# Designing a minibinder for a Thermosipho DUF721 domain-containing protein

Target sequence: MQRLGDVLRELAKKNLFIKNLYVSTLSREHFEDVIGKPFNEHCKVVMFKDGVIYIECDDQLFVTELNFFREKIREKLNDRLGIYAIKKVVIRKKRRAINGL

Starting binder: DNSYADKIREYANSGTRVITIKDNTYTIDSVRDGDTLTLDIVRRDANGRTARATFIIDLTDPYGMPTSLTVEVDDQ

Folding the sequences together gives this model.
């Protein structure tokens, strides 16, 4: 992932579409290390839009617990990105549980 | 409001784009095969060295989140 940052960081600063791909992909890849177990098995980054990273969890308990750490998650993800792109973290329950079968 | 989805559709139709930032030239190739968009980005620096990032995007994903990513660096 560090090599992706090396390749795309300057392009991401100049192109919003590439920025969204850069931020969403690197945030997904770094998310596991940022939140650790057991959260990394139940929650995932699903989208970046308009400065907001969206995280979905499969259980409301994990949503409630992660919301306590929203600002820490934002800080750690921005540090890993090497650009200050994430303004807000939204954590919500995954709405389509039947698609998980 | 799907402005990100609109941009994905734009890249699916554009084929190839070239962007220069200082001494780096980025070639962005998009290829669509059904519901799969492959976005291939090659950076060439002033010394002619290349680096490549490839995104695979599932166009049925309402958010356009890439399903896979590879990164290759050519130091030659």
């Amino acid at each position: 992932m560090q090599r992706l940052g090396d390749v795309l960081r300057e392009l991401a600063k100049k192109n919003l579409f590439i920025k969204n791909l850069y931020v969403s992909t690197l945030s997904r890849e770094h998310f596991e290390d940022v939140i650790g177990k057991p959260f990394n098995e139940h929650c995932k980054v699903v989208m970046f839009k308009d400065g907001v990273i969206y995280i979905e969890c499969d259980d409301q308990l994990f949503v409630t617990e992660l919301n306590f750490f929203r600002e820490k998650i934002r800080e750690k993800l921005n540090d890993r990105l090497g650009i200050y792109a994430i303004k807000k973290v939204v954590i919500r329950k995954k709405r389509r549980a039947i698609n998980g079968l | 409001d799907n402005s990100y989805a609109d941009k994905i559709r734009e890249y699916a139709n554009s084929g190839t784009r070239v962007i220069t930032i200082k001494d780096n030239t980025y070639t962005i190739d998009s290829v669509r095969d059904g519901d799969t968009l492959t976005l291939d980005i090659v950076r060439r620096d002033a010394n002619g060295r290349t680096a490549r990032a490839t995104f695979i995007i599932d166009l049925t994903d309402p958010y356009g989140m890439p399903t896979s990513l590879t990164v290759e660096v050519d130091d030659q």

All structures and binding outcomes described here are computed predictions, not measurements.

## M65S, P66Y and T67Q

Q: Is the M65S, P66Y and T67Q variant predicted to bind worse than the starting design, our first baseline?

A: No, it is about equivalent, and the baseline stays. In a binder loop, serine gives up M65's packing against target S24, R28 and V46. Tyrosine only grazes target T25 and R28, whereas proline meets target L21 and makes a backbone hydrogen bond to R28. Glutamine loses a faint touch on target R28. The contacts do not explain why these losses cost so little.

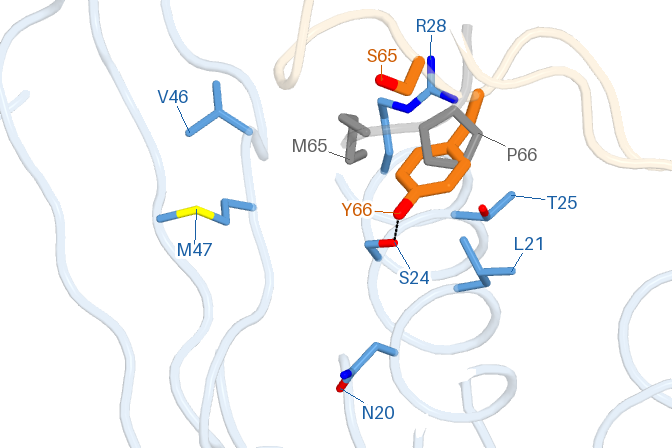
P66Y and M65S near target L21, S24, R28 and V46, with old side chains gray, new ones orange and target residues blue. Here and below, any dashes link polar atoms that lie close in one sampled model; the text follows the consensus of the predictions, so the two can differ.

## Y4F and K7L

Q: Is the predicted effect of Y4F with K7L on affinity enhancing, neutral or detrimental?

A: Enhancing, and this variant becomes the baseline. In the binder's helix, F4 keeps tyrosine's contacts with target F17, N20 and L21, while L7 reaches target L16 as well as F17. Binder I28 also gains contact with target I18. Shedding a hydroxyl and a charge probably suits this greasy patch, though neither replacement can be credited alone.

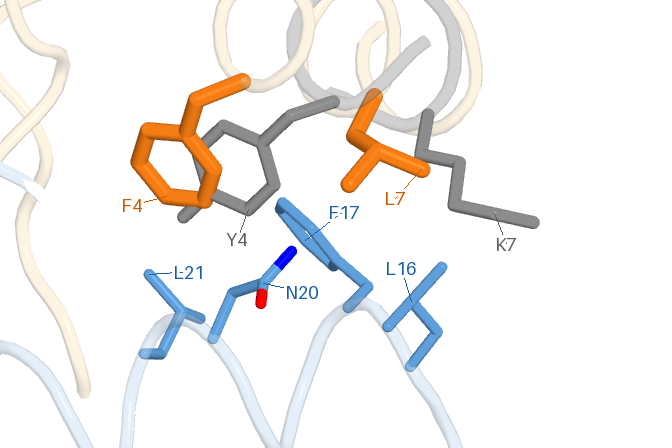
Y4F and K7L beside target L16, F17, N20 and L21.

## I21H and V73M

Q: Would you expect the I21H and V73M variant to bind less or more avidly than the baseline?

A: Far less avidly, by prediction, so it is dropped. In the baseline's strands, I21 lies against target L11 and K14, and V73 against target R3. The variant cannot be placed reliably on the target. Polar histidine may fit poorly beside target L11, but the longer methionine could also contribute.

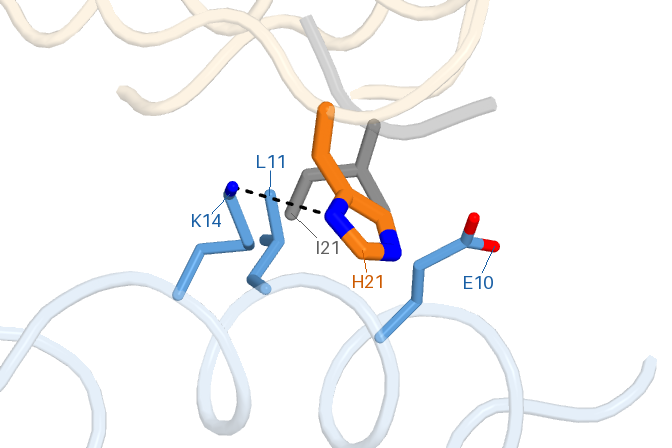
I21H beside target E10, L11 and K14.

## I8L, S14G and T67K

Q: Is the I8L, S14G and T67K variant predicted to bind worse than the baseline?

A: No, it is better, and all three replacements carry forward. Binder helix position 8 still rests on target F17, loop position 14 still has no lasting contact, and strand residue K67 now brushes target R28. Binder D1 also ends up near the like-charged target D50. Leucine's shape may suit target F17, but the contacts offer no clear explanation.

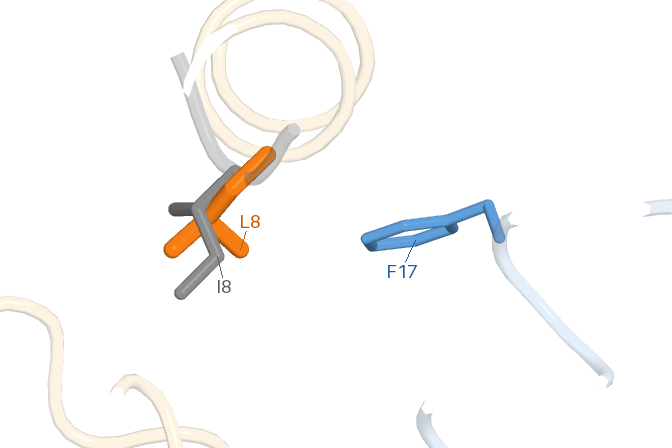
I8L beside target F17.

## D1E, Y26R and L69M

Q: How would you classify the predicted effect of D1E, Y26R and L69M: enhancing, neutral or detrimental?

A: Strongly detrimental, with no dependable bound structure, so the baseline stands. There, binder D1 contacts target K49, while strand residue Y26 covers target L11 and strand residue L69 meets target L8 and T25. Placing charged arginine against a leucine is a plausible cause, though it is not isolated.

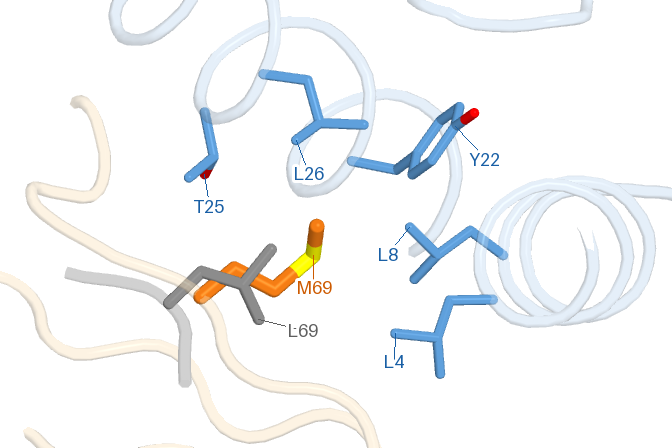
L69M near target L4, L8 and T25.

## Y26W, A53V and P66L

Q: Can you tell whether the Y26W, A53V and P66L variant is modelled to bind less or more avidly than the baseline?

A: About equally avidly, and it is not kept. On the binder's strands, W26 adds target E10 and a hydrogen bond to the backbone of target V7, while V53 adds target L4 and V7. However, loop residue L66 loses proline's hydrogen bond and its contact with target L21, and binder I21 and M65 let go of target L11 and S24, respectively. Gains and losses may cancel.

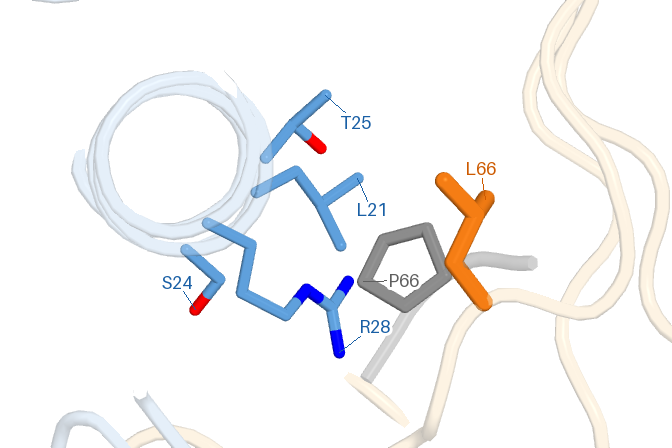
P66L near target L21, S24, T25 and R28.

## D1S

Q: Is the D1S variant predicted to bind worse than the baseline?

A: No, it is better, and becomes the baseline. At the binder's N-terminus, aspartate touches target K49 and makes a backbone hydrogen bond to it, but sits close to the negative target D50. Serine makes no lasting contact. Relief of charge repulsion probably outweighs the lost bond.

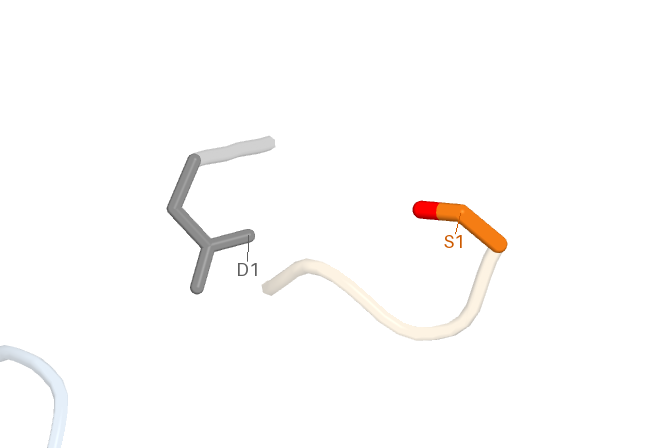
D1S, with the old binder laid onto the new pose and no target residue close enough to draw.

## R9D, D40N and V73P

Q: Is the computed effect of R9D, D40N and V73P on affinity enhancing, neutral or detrimental?

A: Neutral, so the baseline is unchanged. Binder positions 9, in the helix, and 40, in a strand, do not engage the target before or after. Proline loses valine's contact with target R3, suggesting that this contact is dispensable. Elsewhere, binder R43 gains target V7, while binder Y63 loses a hydrogen bond to target E56.

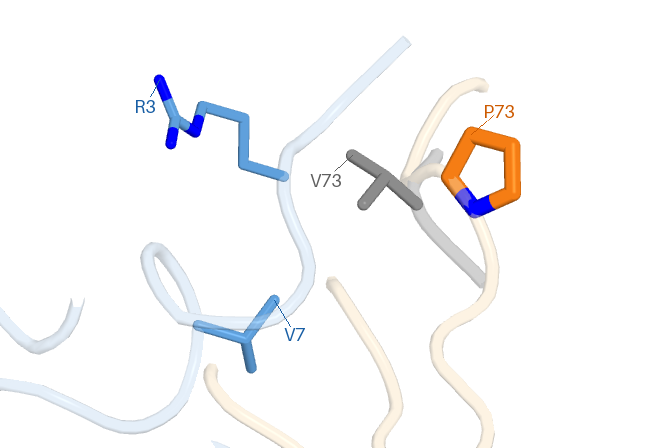
V73P near target R3 and V7.

## L39F and Y63E

Q: Would you expect the L39F and Y63E variant to bind less or more avidly than the baseline?

A: Far less avidly in the prediction, which finds no trustworthy arrangement, and it is discarded. In the baseline, strand residue L39 touches target F17, while loop residue Y63 lies on target V46 and M47 and hydrogen-bonds to target E56. Glutamate could repel that acidic partner, and phenylalanine could crowd target F17.

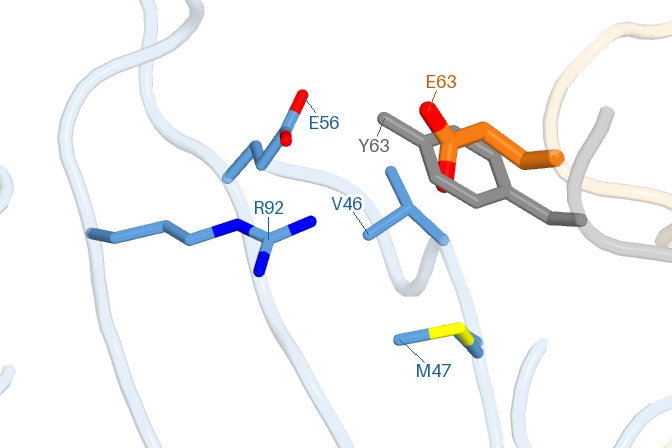
Y63E near target V46, M47, E56 and R92.

## Y11L and F55L

Q: Is the Y11L and F55L variant predicted to bind worse than the baseline?

A: Yes, far worse, and it is set aside with its placement unresolved. In the baseline, helix residue Y11 hydrogen-bonds to target N15 and leans on F17, while strand residue F55 spans target L8, L21 and T25. Leucine is hydrophobic too, but lacks the hydroxyl and the broad ring, so either replacement could be responsible.

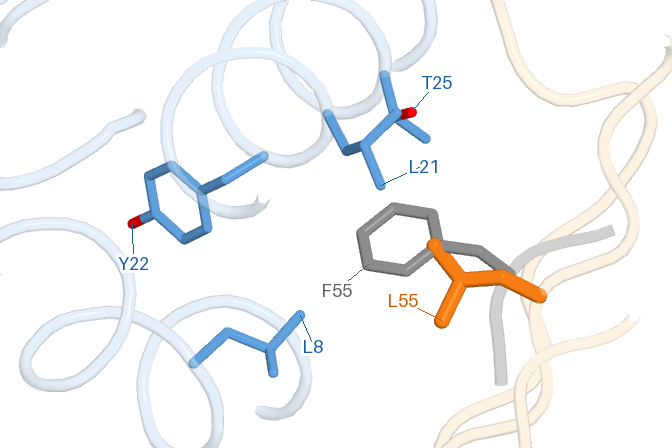
F55L with target L8, L21, Y22 and T25.

## D40N

Q: How would you classify the predicted effect of D40N alone: enhancing, neutral or detrimental?

A: Neutral, and it is not adopted. Neither side chain at this binder strand position holds on to the target, so its charge seems unimportant. Binder F55 loses contact with target T25 at no evident cost.

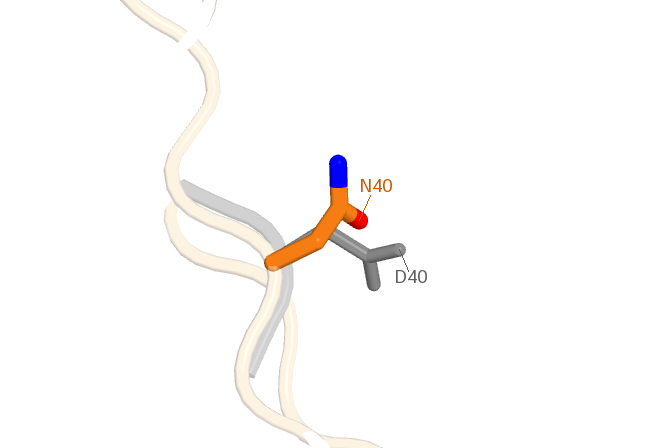
D40N, with no target residue near enough to show.

## R9D, T20R and I57L

Q: Is the R9D, T20R and I57L variant modelled to bind less or more avidly than the baseline?

A: About equally avidly, so the baseline remains. Binder positions 9 and 20 stay out of the interface. At binder strand position 57, leucine meets target L21 just as isoleucine does, consistent with an even trade between similar hydrophobic side chains.

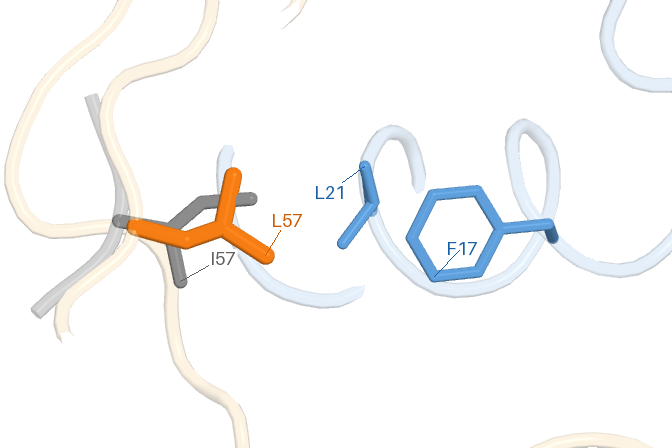
I57L beside target F17 and L21.

## D75S

Q: Is the D75S variant predicted to bind worse than the baseline?

A: No, it is about equivalent, and is not retained. Neither residue in the binder's tail makes a persistent target contact. Compared with D1S, this suggests that the value of removing an acid depends on its neighbours.

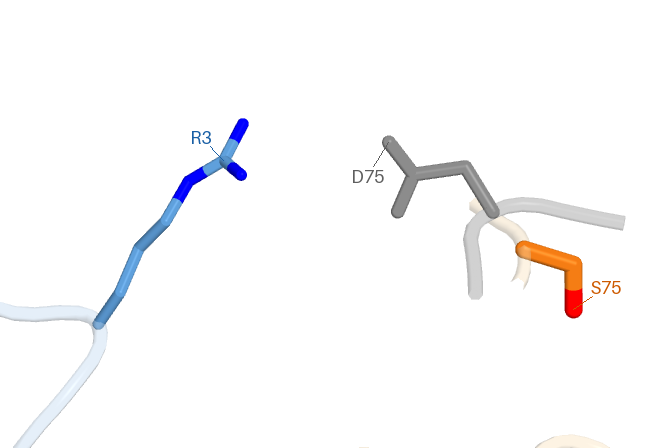
D75S with target R3.

## F55R and Y63V

Q: Is the computed effect of F55R with Y63V on affinity enhancing, neutral or detrimental?

A: Strongly detrimental, with no credible complex, so the baseline holds. Arginine would bring a charge to the binder strand facing target L8 and L21. Valine in the loop has neither tyrosine's reach over target V46 and M47 nor its hydroxyl for target E56. Either could explain the decline.

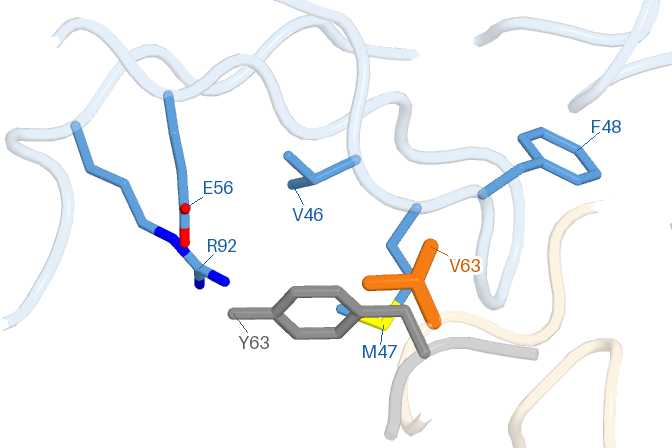
Y63V with target V46, M47 and E56.

## T20R

Q: Would you expect the T20R variant to bind less or more avidly than the baseline?

A: About equally avidly, by prediction, and it is not carried forward. Binder position 20 makes no stable contact with either side chain. Residues alternate sides along a strand, so it probably points away while its neighbours I19 and I21 face the target.

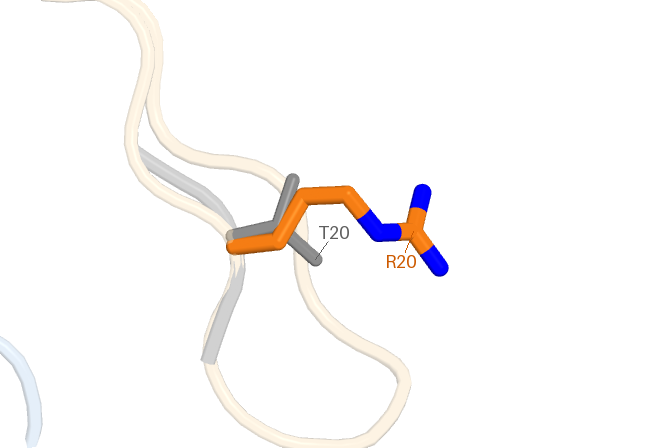
T20R, with no target residue within drawing distance.

## L8Y and A53E

Q: Is the L8Y and A53E variant predicted to bind worse than the baseline?

A: Yes, far worse, and it is dropped without a reliable bound model. In the baseline, binder L8 in the helix touches target F17, and binder A53 in a strand touches the target's own L8. Tyrosine may be too bulky at the first site, or glutamate may bury a charge at the second.

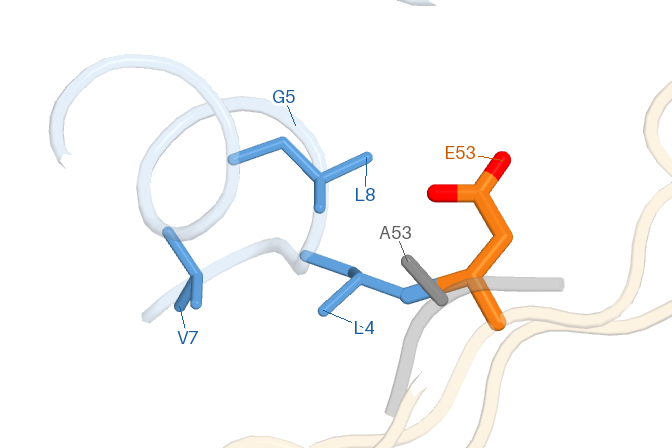
A53E near target L4, G5, V7 and L8.

## Y11E, K67V and V73S

Q: How would you classify the predicted effect of Y11E, K67V and V73S: enhancing, neutral or detrimental?

A: Strongly detrimental, so the baseline stays. Binder E11 still touches target F17 but loses the hydrogen bond to target N15. Binder V67 and S73 lose touch with target R28 and R3, respectively. Earlier variants shed those two contacts with little effect, which points toward, without proving, a penalty for replacing the helix's aromatic ring with a charge.

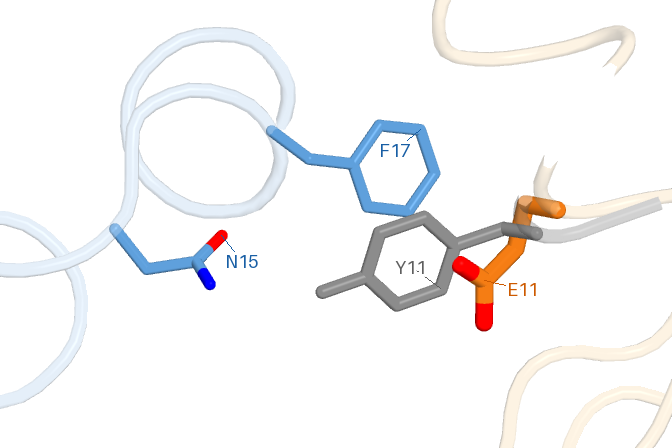
Y11E beside target N15 and F17.

## V42T

Q: Is the V42T variant modelled to bind less or more avidly than the baseline?

A: About equally avidly, and the baseline is kept. Threonine preserves valine's branched, strand-friendly shape, and neither residue at this binder position engages the target.

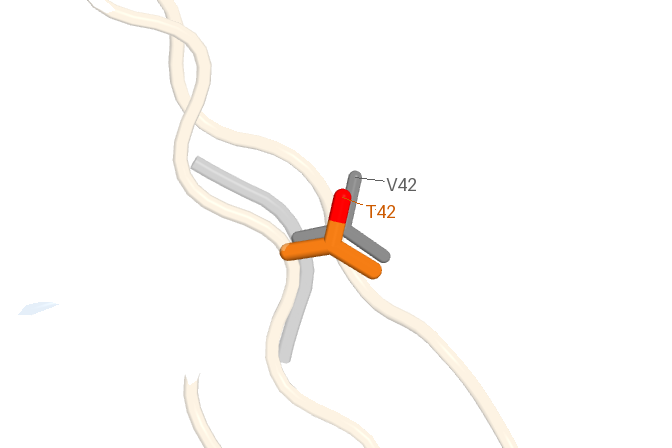
V42T, with no target residue close enough to appear.

## The resulting design and what the target wants

The best design carries D1S, Y4F, K7L, I8L, S14G and T67K. It is predicted to bind far better than the starting design, through a confidently modelled interface.

Final binder: SNSFADLLREYANGGTRVITIKDNTYTIDSVRDGDTLTLDIVRRDANGRTARATFIIDLTDPYGMPKSLTVEVDDQ

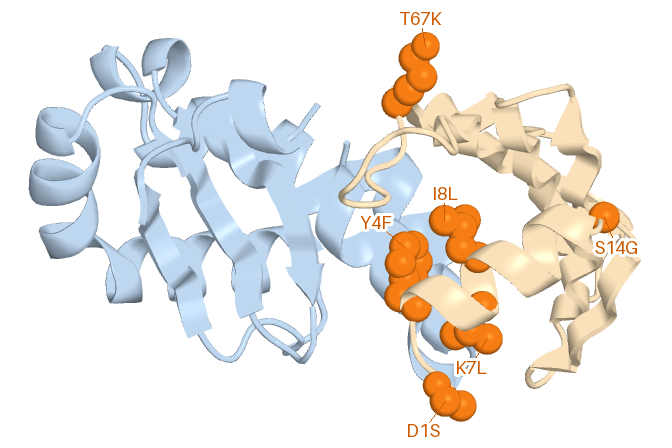
The whole final complex, with the target pale blue, the binder pale orange and side chains that differ from the start as orange spheres.

The predictions favor a hydrophobic surround for target L16, F17 and L21, supplied by binder F4, L7, L8, L39 and I57, with Y11 adding a ring and a hydrogen bond to target N15. They also favor a largely nonpolar sheet face against target L4, V7, L8 and L11, including binder I21, an aromatic at 26, a small residue at 53, F55 and L69. Binder Y63 extends the interface to target V46, M47 and E56, and neutral serine is preferred to aspartate at binder position 1.

The predictions argue against charges at binder positions 11, 26, 53, 55 and 63, against giving up the rings at 11, 55 and 63, and against rings at 8, 21 and 39, although each warning rests on variants with several replacements. Binder positions 9, 20, 40, 42 and 75 tolerate the changes tried, as do 65 and 66, without any predicted gain.